# Mutating a minibinder against a Hyphomicrobium methyltransferase

A methionine, with its flexible, sulfur-containing side chain, projects from a helix at the binding site, with prolines and leucines nearby. The target is the methylated-DNA-(protein)-cysteine S-methyltransferase DNA binding protein of Hyphomicrobium, and the binder is a helical miniprotein of 63 residues. None of these binders has been made or assayed, so every structure and outcome is computed.

Target: MVLPVKAELLKLLRKIPLGRVASSDRLASELGVPAPLVVMLMGQLSEDERDLVPWHRVVAKGGAIGRGPHRDQQFARLVREGVMVSPAGIVQDLERHMISGFDDKSLLAKAPEEPSKMGGRSRGMKDRP

Starting binder: SNLSRKERIMRKKRKNAAIILAWARRMKKAGVITEEEAKAIKDSVKEWLKSEGFNDAFIDLLD

Computed backbone of the complex, before any changes:
């Protein structure tokens, strides 16, 4: 039997845009289920399912990628999409990549590019320290 | 030690399994999921715990 909650999870996963990530906690909140259930279902995805949904875009609340047998593939896929991941497995600039929700505004927002550290604009703000 | 770390990991997995199963019982009682769906969730939790190295005697106690 295919669980209805698993079918809904797969639908949510397909909504996560390229270059963005979603936390397992956010997915659980959207589904109205405990976060451990989402974690279990993610770990039970078949190879065929992993080929059809962007499972690699799911991270822990703090931005940690998975530690299981798919870690290297997740790392490579995220980096290919412009999501930098530290050697410790933590998504960098997490606030820019993490979706805040599954409403259209949150999903359609492009992951913002980090502004250059060369802050030429600060020269024009003479009253700032 | 490594042994203490493994014990903490296993305790967390047991706790998480219990959370899932308690939720499934509540949802079945509330009519949100069917008995068949609740059983499928329980079976999935048991398979998950088997894959994580729990023995069958422990898994059978999770009803």
């Amino acid at each position: 039997m295919v669980l209805p909650v698993k079918a809904e999870l797969l639908k949510l996963l397909r909504k996560i845009p390229l270059g963005r990530v979603a936390s397992s906690d956010r997915l659980a909140s959207e589904l109205g289920v405990p976060a451990p259930l989402v974690v279990m279902l993610m770990g039970q995805l078949s190879e065929d399912e992993r080929d059809l949904v962007p499972w690699h875009r799911v991270v822990a609340k703090g931005g940690a990628i998975g530690r299981g047998p798919h870690r290297d593939q997740q790392f490579a896929r995220l980096v290919r999409e412009g999501v930098m991941v530290s050697p410790a497995g933590i998504v960098q600039d997490l606030e820019r990549h993490m979706i805040s929700g599954f409403d259209d505004k949150s999903l359609l927002a492009k992951a913002p590019e980090e502004p250059s550290k060369m802050g030429g604009r600060s020269r024009g703000m003479k009253d700032r320290p | 030690s490594n042994l203490s770390r493994k014990e903490r990991i296993m305790r967390k997995k047991r706790k998480n399994a219990a959370i899932i199963l308690a939720w499934a019982r509540r949802m079945k009682k509330a009519g949100v999921i069917t008995e068949e769906e609740a059983k499928a969730i329980k079976d999935s939790v048991k398979e998950w715990l088997k894959s994580e190295g729990f023995n069958d005697a422990f898994i059978d106690l999770l009803d």

That methionine is the target's M40. In the starting model, binder helix 1 lays N16, I19, I20 and W23 across the target's V33, P34, P36, L37 and M40. From helix 2, E37 and I41 meet the target's P4 and L3, V45 and W48 meet M40, and the backbone of S44 hydrogen-bonds to the target's Q44.

All mutations are in the binder. Each mutant is built from, and compared with, the template, meaning the best design so far.

## 1. E37Q

Within the binder, the E37Q change decreases predicted affinity for the target. E37 rests against the target's P4, whereas the mutant cannot be placed reliably. Glutamine has nearly the same shape, so the charge may matter, although the contacts reveal no charged partner. The template keeps E37.

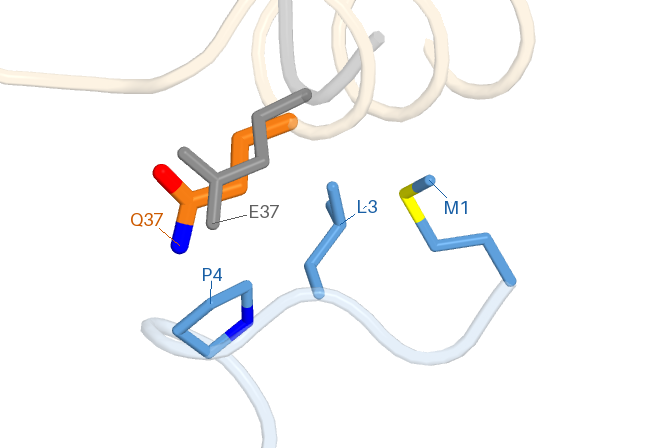
E37Q near the target's M1, L3 and P4, with the mutant laid onto the template's pose, the old side chain gray, the new one orange and target residues blue. The close-ups each come from a single predicted structure, whose polar contacts are dashed; the text follows the consensus of the predictions, so the two can differ.

## 2. I19M/E36N/I41V

Under I19M/E36N/I41V, the interface is predicted to become weaker. Position 19 trades the target's P34 for P36, and position 36 makes no lasting contact in either form. Valine, a carbon shorter than I41, only grazes the target's L3. That looser fit is a plausible cost, but the mutations are not separated, and none is kept.

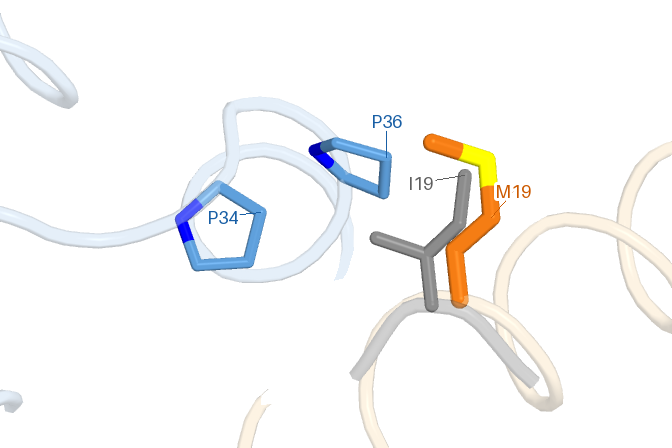
I19M with the target's P34 and P36.

## 3. R5E/I20L/V45L

Incorporating R5E/I20L/V45L is expected to reduce affinity sharply. R5 lies near the target's R67, so reversing its charge could relieve repulsion. However, I20 sits against the target's P36, L37 and M40, and V45 against M40, and leucine reshapes both side chains. With no dependable pose for the mutant, the cause stays open. The template stands.

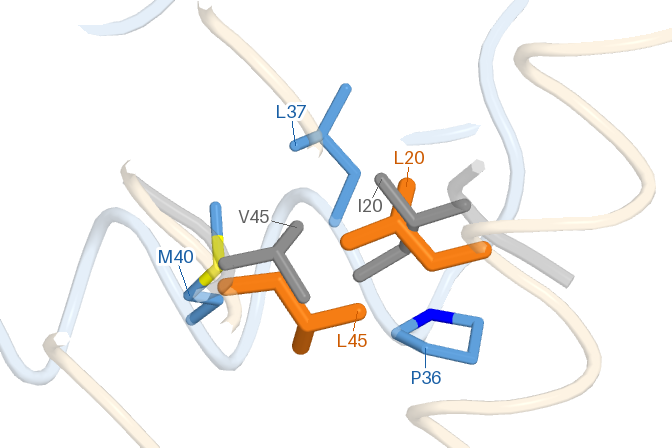
I20L and V45L with the target's P36, L37 and M40.

## 4. I20E/E37F/S44T

The I20E/E37F/S44T change greatly decreases the binder's predicted affinity, and its placement is again uncertain. I20E brings a charge to a nonpolar patch, where shedding water would be costly. E37F puts a ring by the target's P4, and S44T adds a branch near its Q44. Any of these could contribute, and all are dropped.

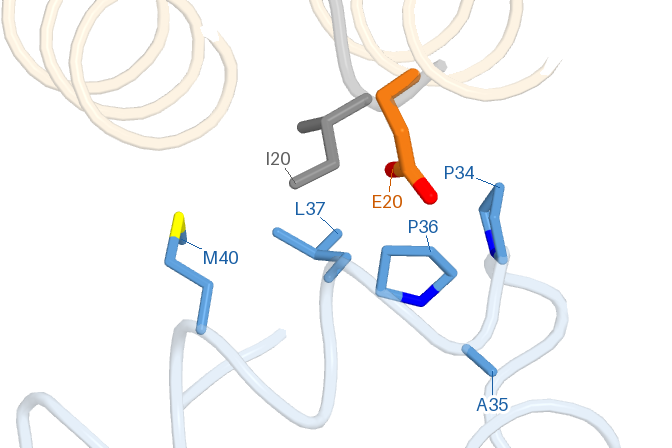
I20E with the target's P34, A35, P36, L37 and M40.

## 5. I9D/K12M/W48Q

Under I9D/K12M/W48Q, the modelled interface becomes much stronger. Positions 9 and 12 have no steady hold on the target before or after. W48 leans on the target's M40, while the smaller Q48 just brushes M40 and Q44. Meanwhile, the binder's E37 gains contact with L3, and S44 with M40.

Removing the bulky ring may let helix 2 settle closer, though the helix 1 mutations could also help indirectly. This mutant becomes the template.

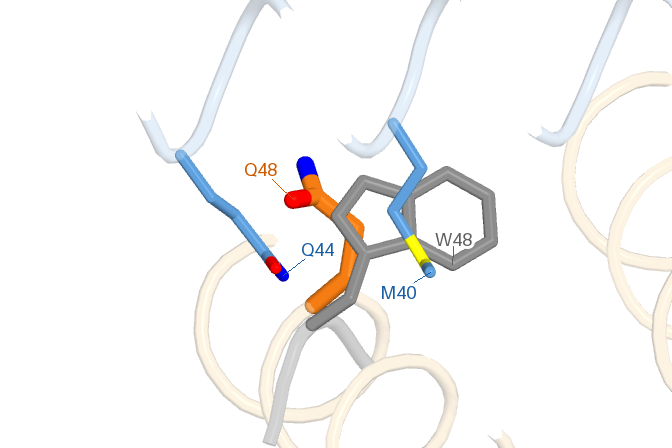
W48Q with the target's M40 and Q44.

## 6. R5H/E36D/E37M

Incorporating R5H/E36D/E37M reduces predicted affinity. H5 avoids the like-charge pairing with the target's R67, but D36 loses a faint touch on M1. Where E37 spans the target's M1, L3 and P4, M37 retains only P4. The binder's A40 picks up M1, while I20 loses M40. These losses may outweigh any electrostatic relief, and the template is unchanged.

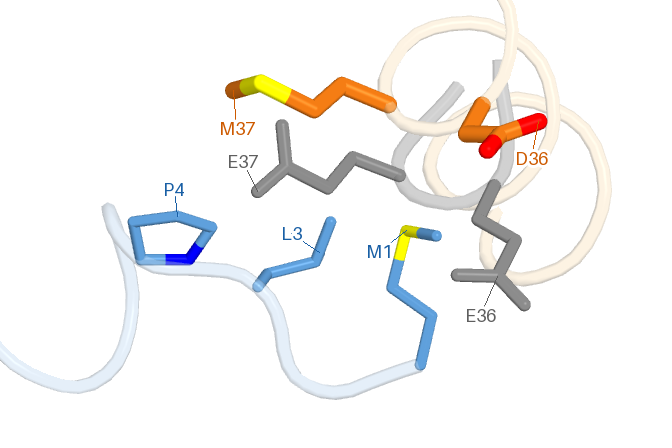
E37M and E36D with the target's M1, L3 and P4.

## 7. S44M

Within the binder, the S44M change increases predicted affinity. Both serine and methionine contact the target's M40, but the longer, nonpolar side chain can presumably cover more of it. Methionine also suits a helix better than serine does. Made alone, this mutation earns the credit, and it joins the template.

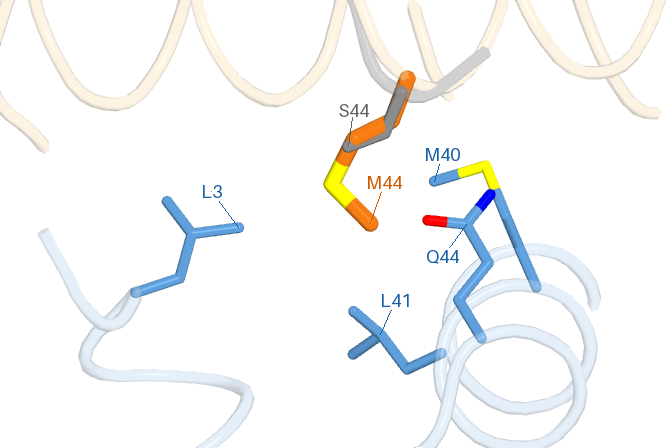
S44M with the target's L3, M40, L41 and Q44.

## 8. I20L/E36T/E37A

Under I20L/E36T/E37A, the interface is expected to become much weaker. L20 keeps isoleucine's partners and adds the target's P34, T36 settles against M1, and the binder's M44 reaches L3. A37, however, loses P4 and scarcely reaches L3. Added contacts evidently need not mean a better fit. The trouble could lie at position 20, position 37 or both, and the mutant is discarded.

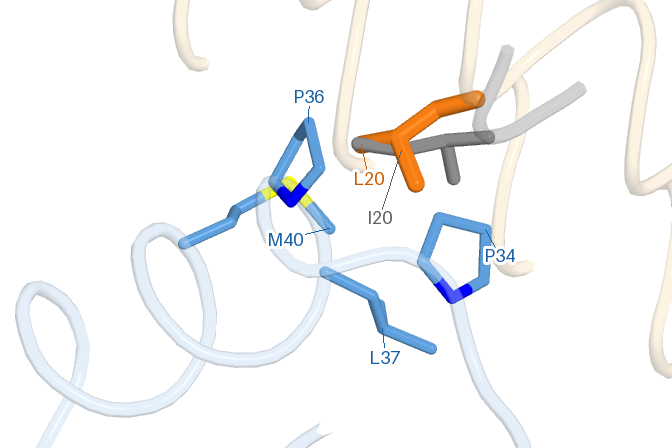
I20L with the target's P34, P36, L37 and M40.

## 9. V45W

Incorporating V45W is predicted to reduce affinity severely. The compact V45 tucks against the target's M40, and with tryptophan there the model finds no convincing arrangement. Both residues are hydrophobic, so size is the likely problem. V45 stays.

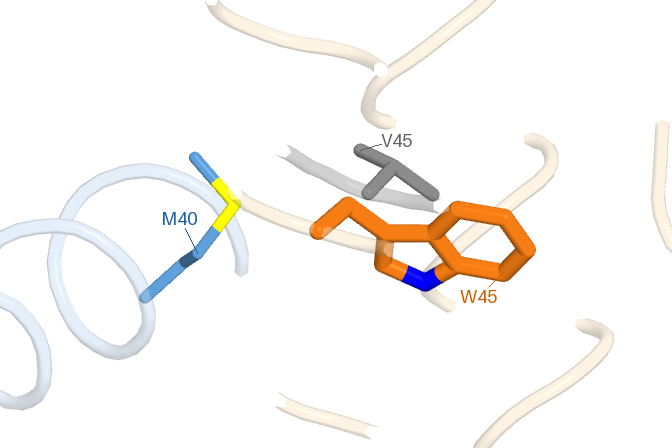
V45W with the target's M40.

## 10. I19W/I20E/E37W

The I19W/I20E/E37W change strongly decreases the binder's computed affinity, and the binder adopts a different pose. W19 shifts from the target's P34 and P36 to V33 and P34. E20 abandons P36, L37 and M40, touching P34 and hydrogen-bonding to the backbone of A35. W37 leaves L3 and P4 for V2, L37, M40, L41 and Q44.

These contacts belong to another arrangement, and they apparently fail to make up for the original fit. Nothing is carried forward.

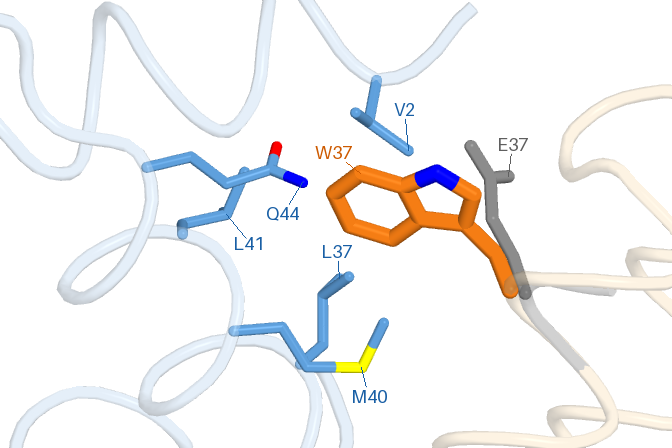
E37W with the target's V2, L37, M40, L41 and Q44, the old binder laid onto the new pose.

## 11. E36M/D56Q/L61S

Under E36M/D56Q/L61S, the predicted interface becomes stronger. E36 hardly reaches the target's M1, whereas M36 lies against it, pairing flexible nonpolar side chains at the edge of the site. Positions 56 and 61, in helix 3, make no steady target contact either way. M36 is therefore the most direct explanation, though it is not isolated. All three mutations enter the template.

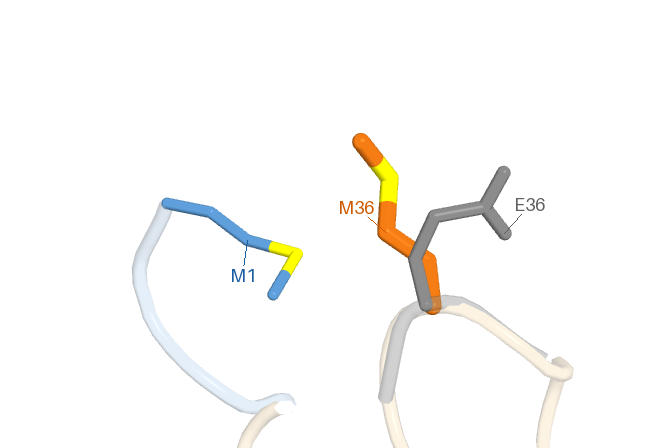
E36M with the target's M1.

## 12. W23I/E37D/M44V

Incorporating W23I/E37D/M44V is expected to reduce affinity greatly, and no reliable pose emerges. In the template, W23 covers the target's V33, P34 and L37, E37 meets L3 and P4, and M44 now spans M40, L41 and Q44. Every replacement is smaller, so lost reach is a reasonable inference, without singling out one position. The template is retained.

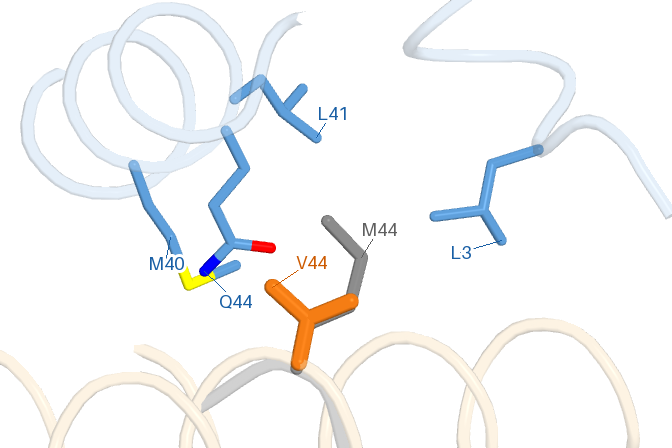
M44V with the target's L3, M40, L41 and Q44, the mutant laid onto the template's pose.

## 13. N16H/A40L/Q48R

Within the binder, the N16H/A40L/Q48R change decreases predicted affinity. H16 stays on the target's P36, and L40 on its L3. The template's Q48 by now contacts M40 and hydrogen-bonds to Q44, while R48 keeps only the M40 contact. The binder's E37 gains M1, but M44 loses L41. The missing hydrogen bond and looser packing may explain the decline, and the mutant is set aside.

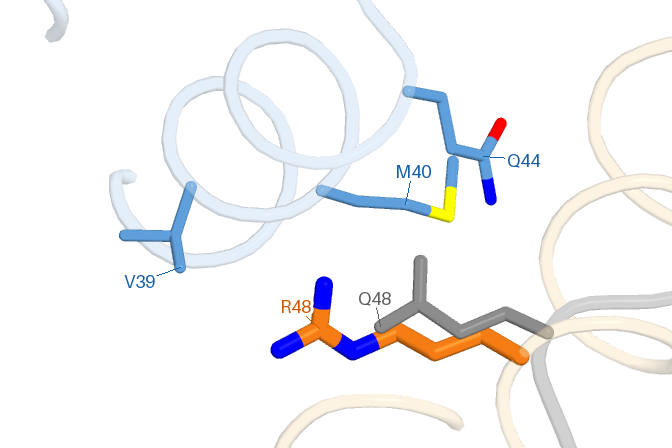
Q48R with the target's V39, M40 and Q44.

## 14. N16D/I19V/M44K

Under N16D/I19V/M44K, the modelled interface becomes weaker. D16 remains on the target's P36, V19 loses that proline but keeps P34, and the binder's M12 gains M40. K44 preserves the backbone hydrogen bond to Q44 and lies along L3, M40 and L41, but brings its charge near the target's K6. Repulsion is one possible cause, as is the new charge at position 16. The template stays as it is.

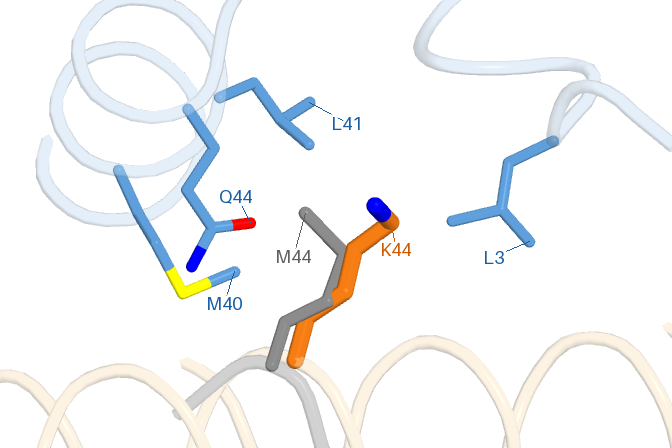
M44K with the target's L3, M40, L41 and Q44.

## 15. I19T

Incorporating I19T leaves predicted affinity about the same. Threonine is smaller and more polar than isoleucine, and it keeps the target's P34 while giving up P36. That contact seems dispensable, but with no clear gain the template keeps I19.

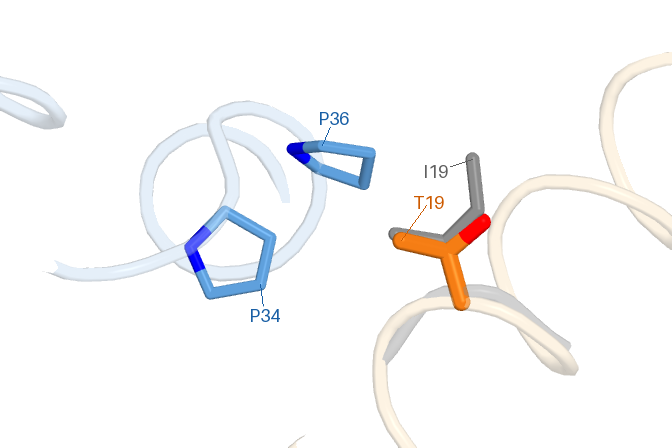
I19T with the target's P34 and P36.

## 16. I20L

Within the binder, the I20L change greatly decreases predicted affinity. Leucine still meets the target's P36, L37 and M40 and adds P34, yet the binder's I19 loses P34 and M44 loses L41. Moving the side-chain branch one carbon outward appears to disturb packing on both helices. This mutation alone could account for the poor showing of mutants 3 and 8. I20 stays.

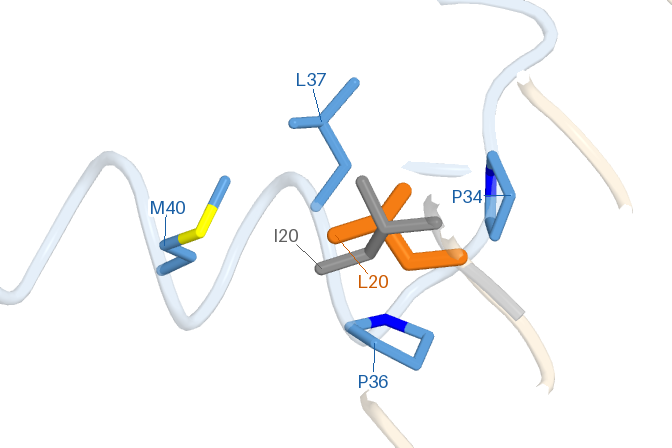
I20L with the target's P34, P36, L37 and M40.

## What the predictions favor

The best design is mutant 11, which carries I9D/K12M/E36M/S44M/W48Q/D56Q/L61S. It is predicted to bind far better than the start, with a confidently modelled interface.

Final binder: SNLSRKERDMRMKRKNAAIILAWARRMKKAGVITEMEAKAIKDMVKEQLKSEGFNQAFIDSLD

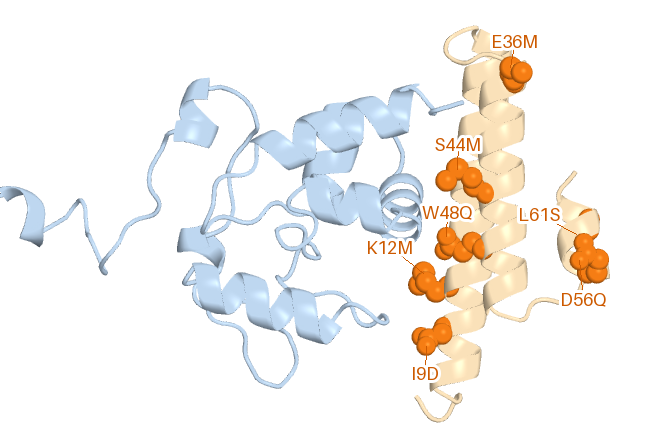
The final complex, with the target pale blue, the binder pale orange and side chains that differ from the start as orange spheres.

The predictions favor closely fitted nonpolar side chains around the target's M40 and its neighboring prolines and leucines. The best evidence, from single mutations, supports binder isoleucine at 20, methionine at 44, compact valine at 45 and glutamate at 37. Position 19 tolerates a smaller, more polar threonine.

With less certainty, the models favor binder W23 over the target's V33, P34 and L37, I41 against L3, M36 against M1, and Q48 hydrogen-bonded to Q44. They argue against leucine at 20, tryptophan at 45 and glutamine at 37. Combined mutants also suggest avoiding a charge at 20, a positive charge at 44 near the target's K6, and shorter side chains at 23, 37 and 44 together.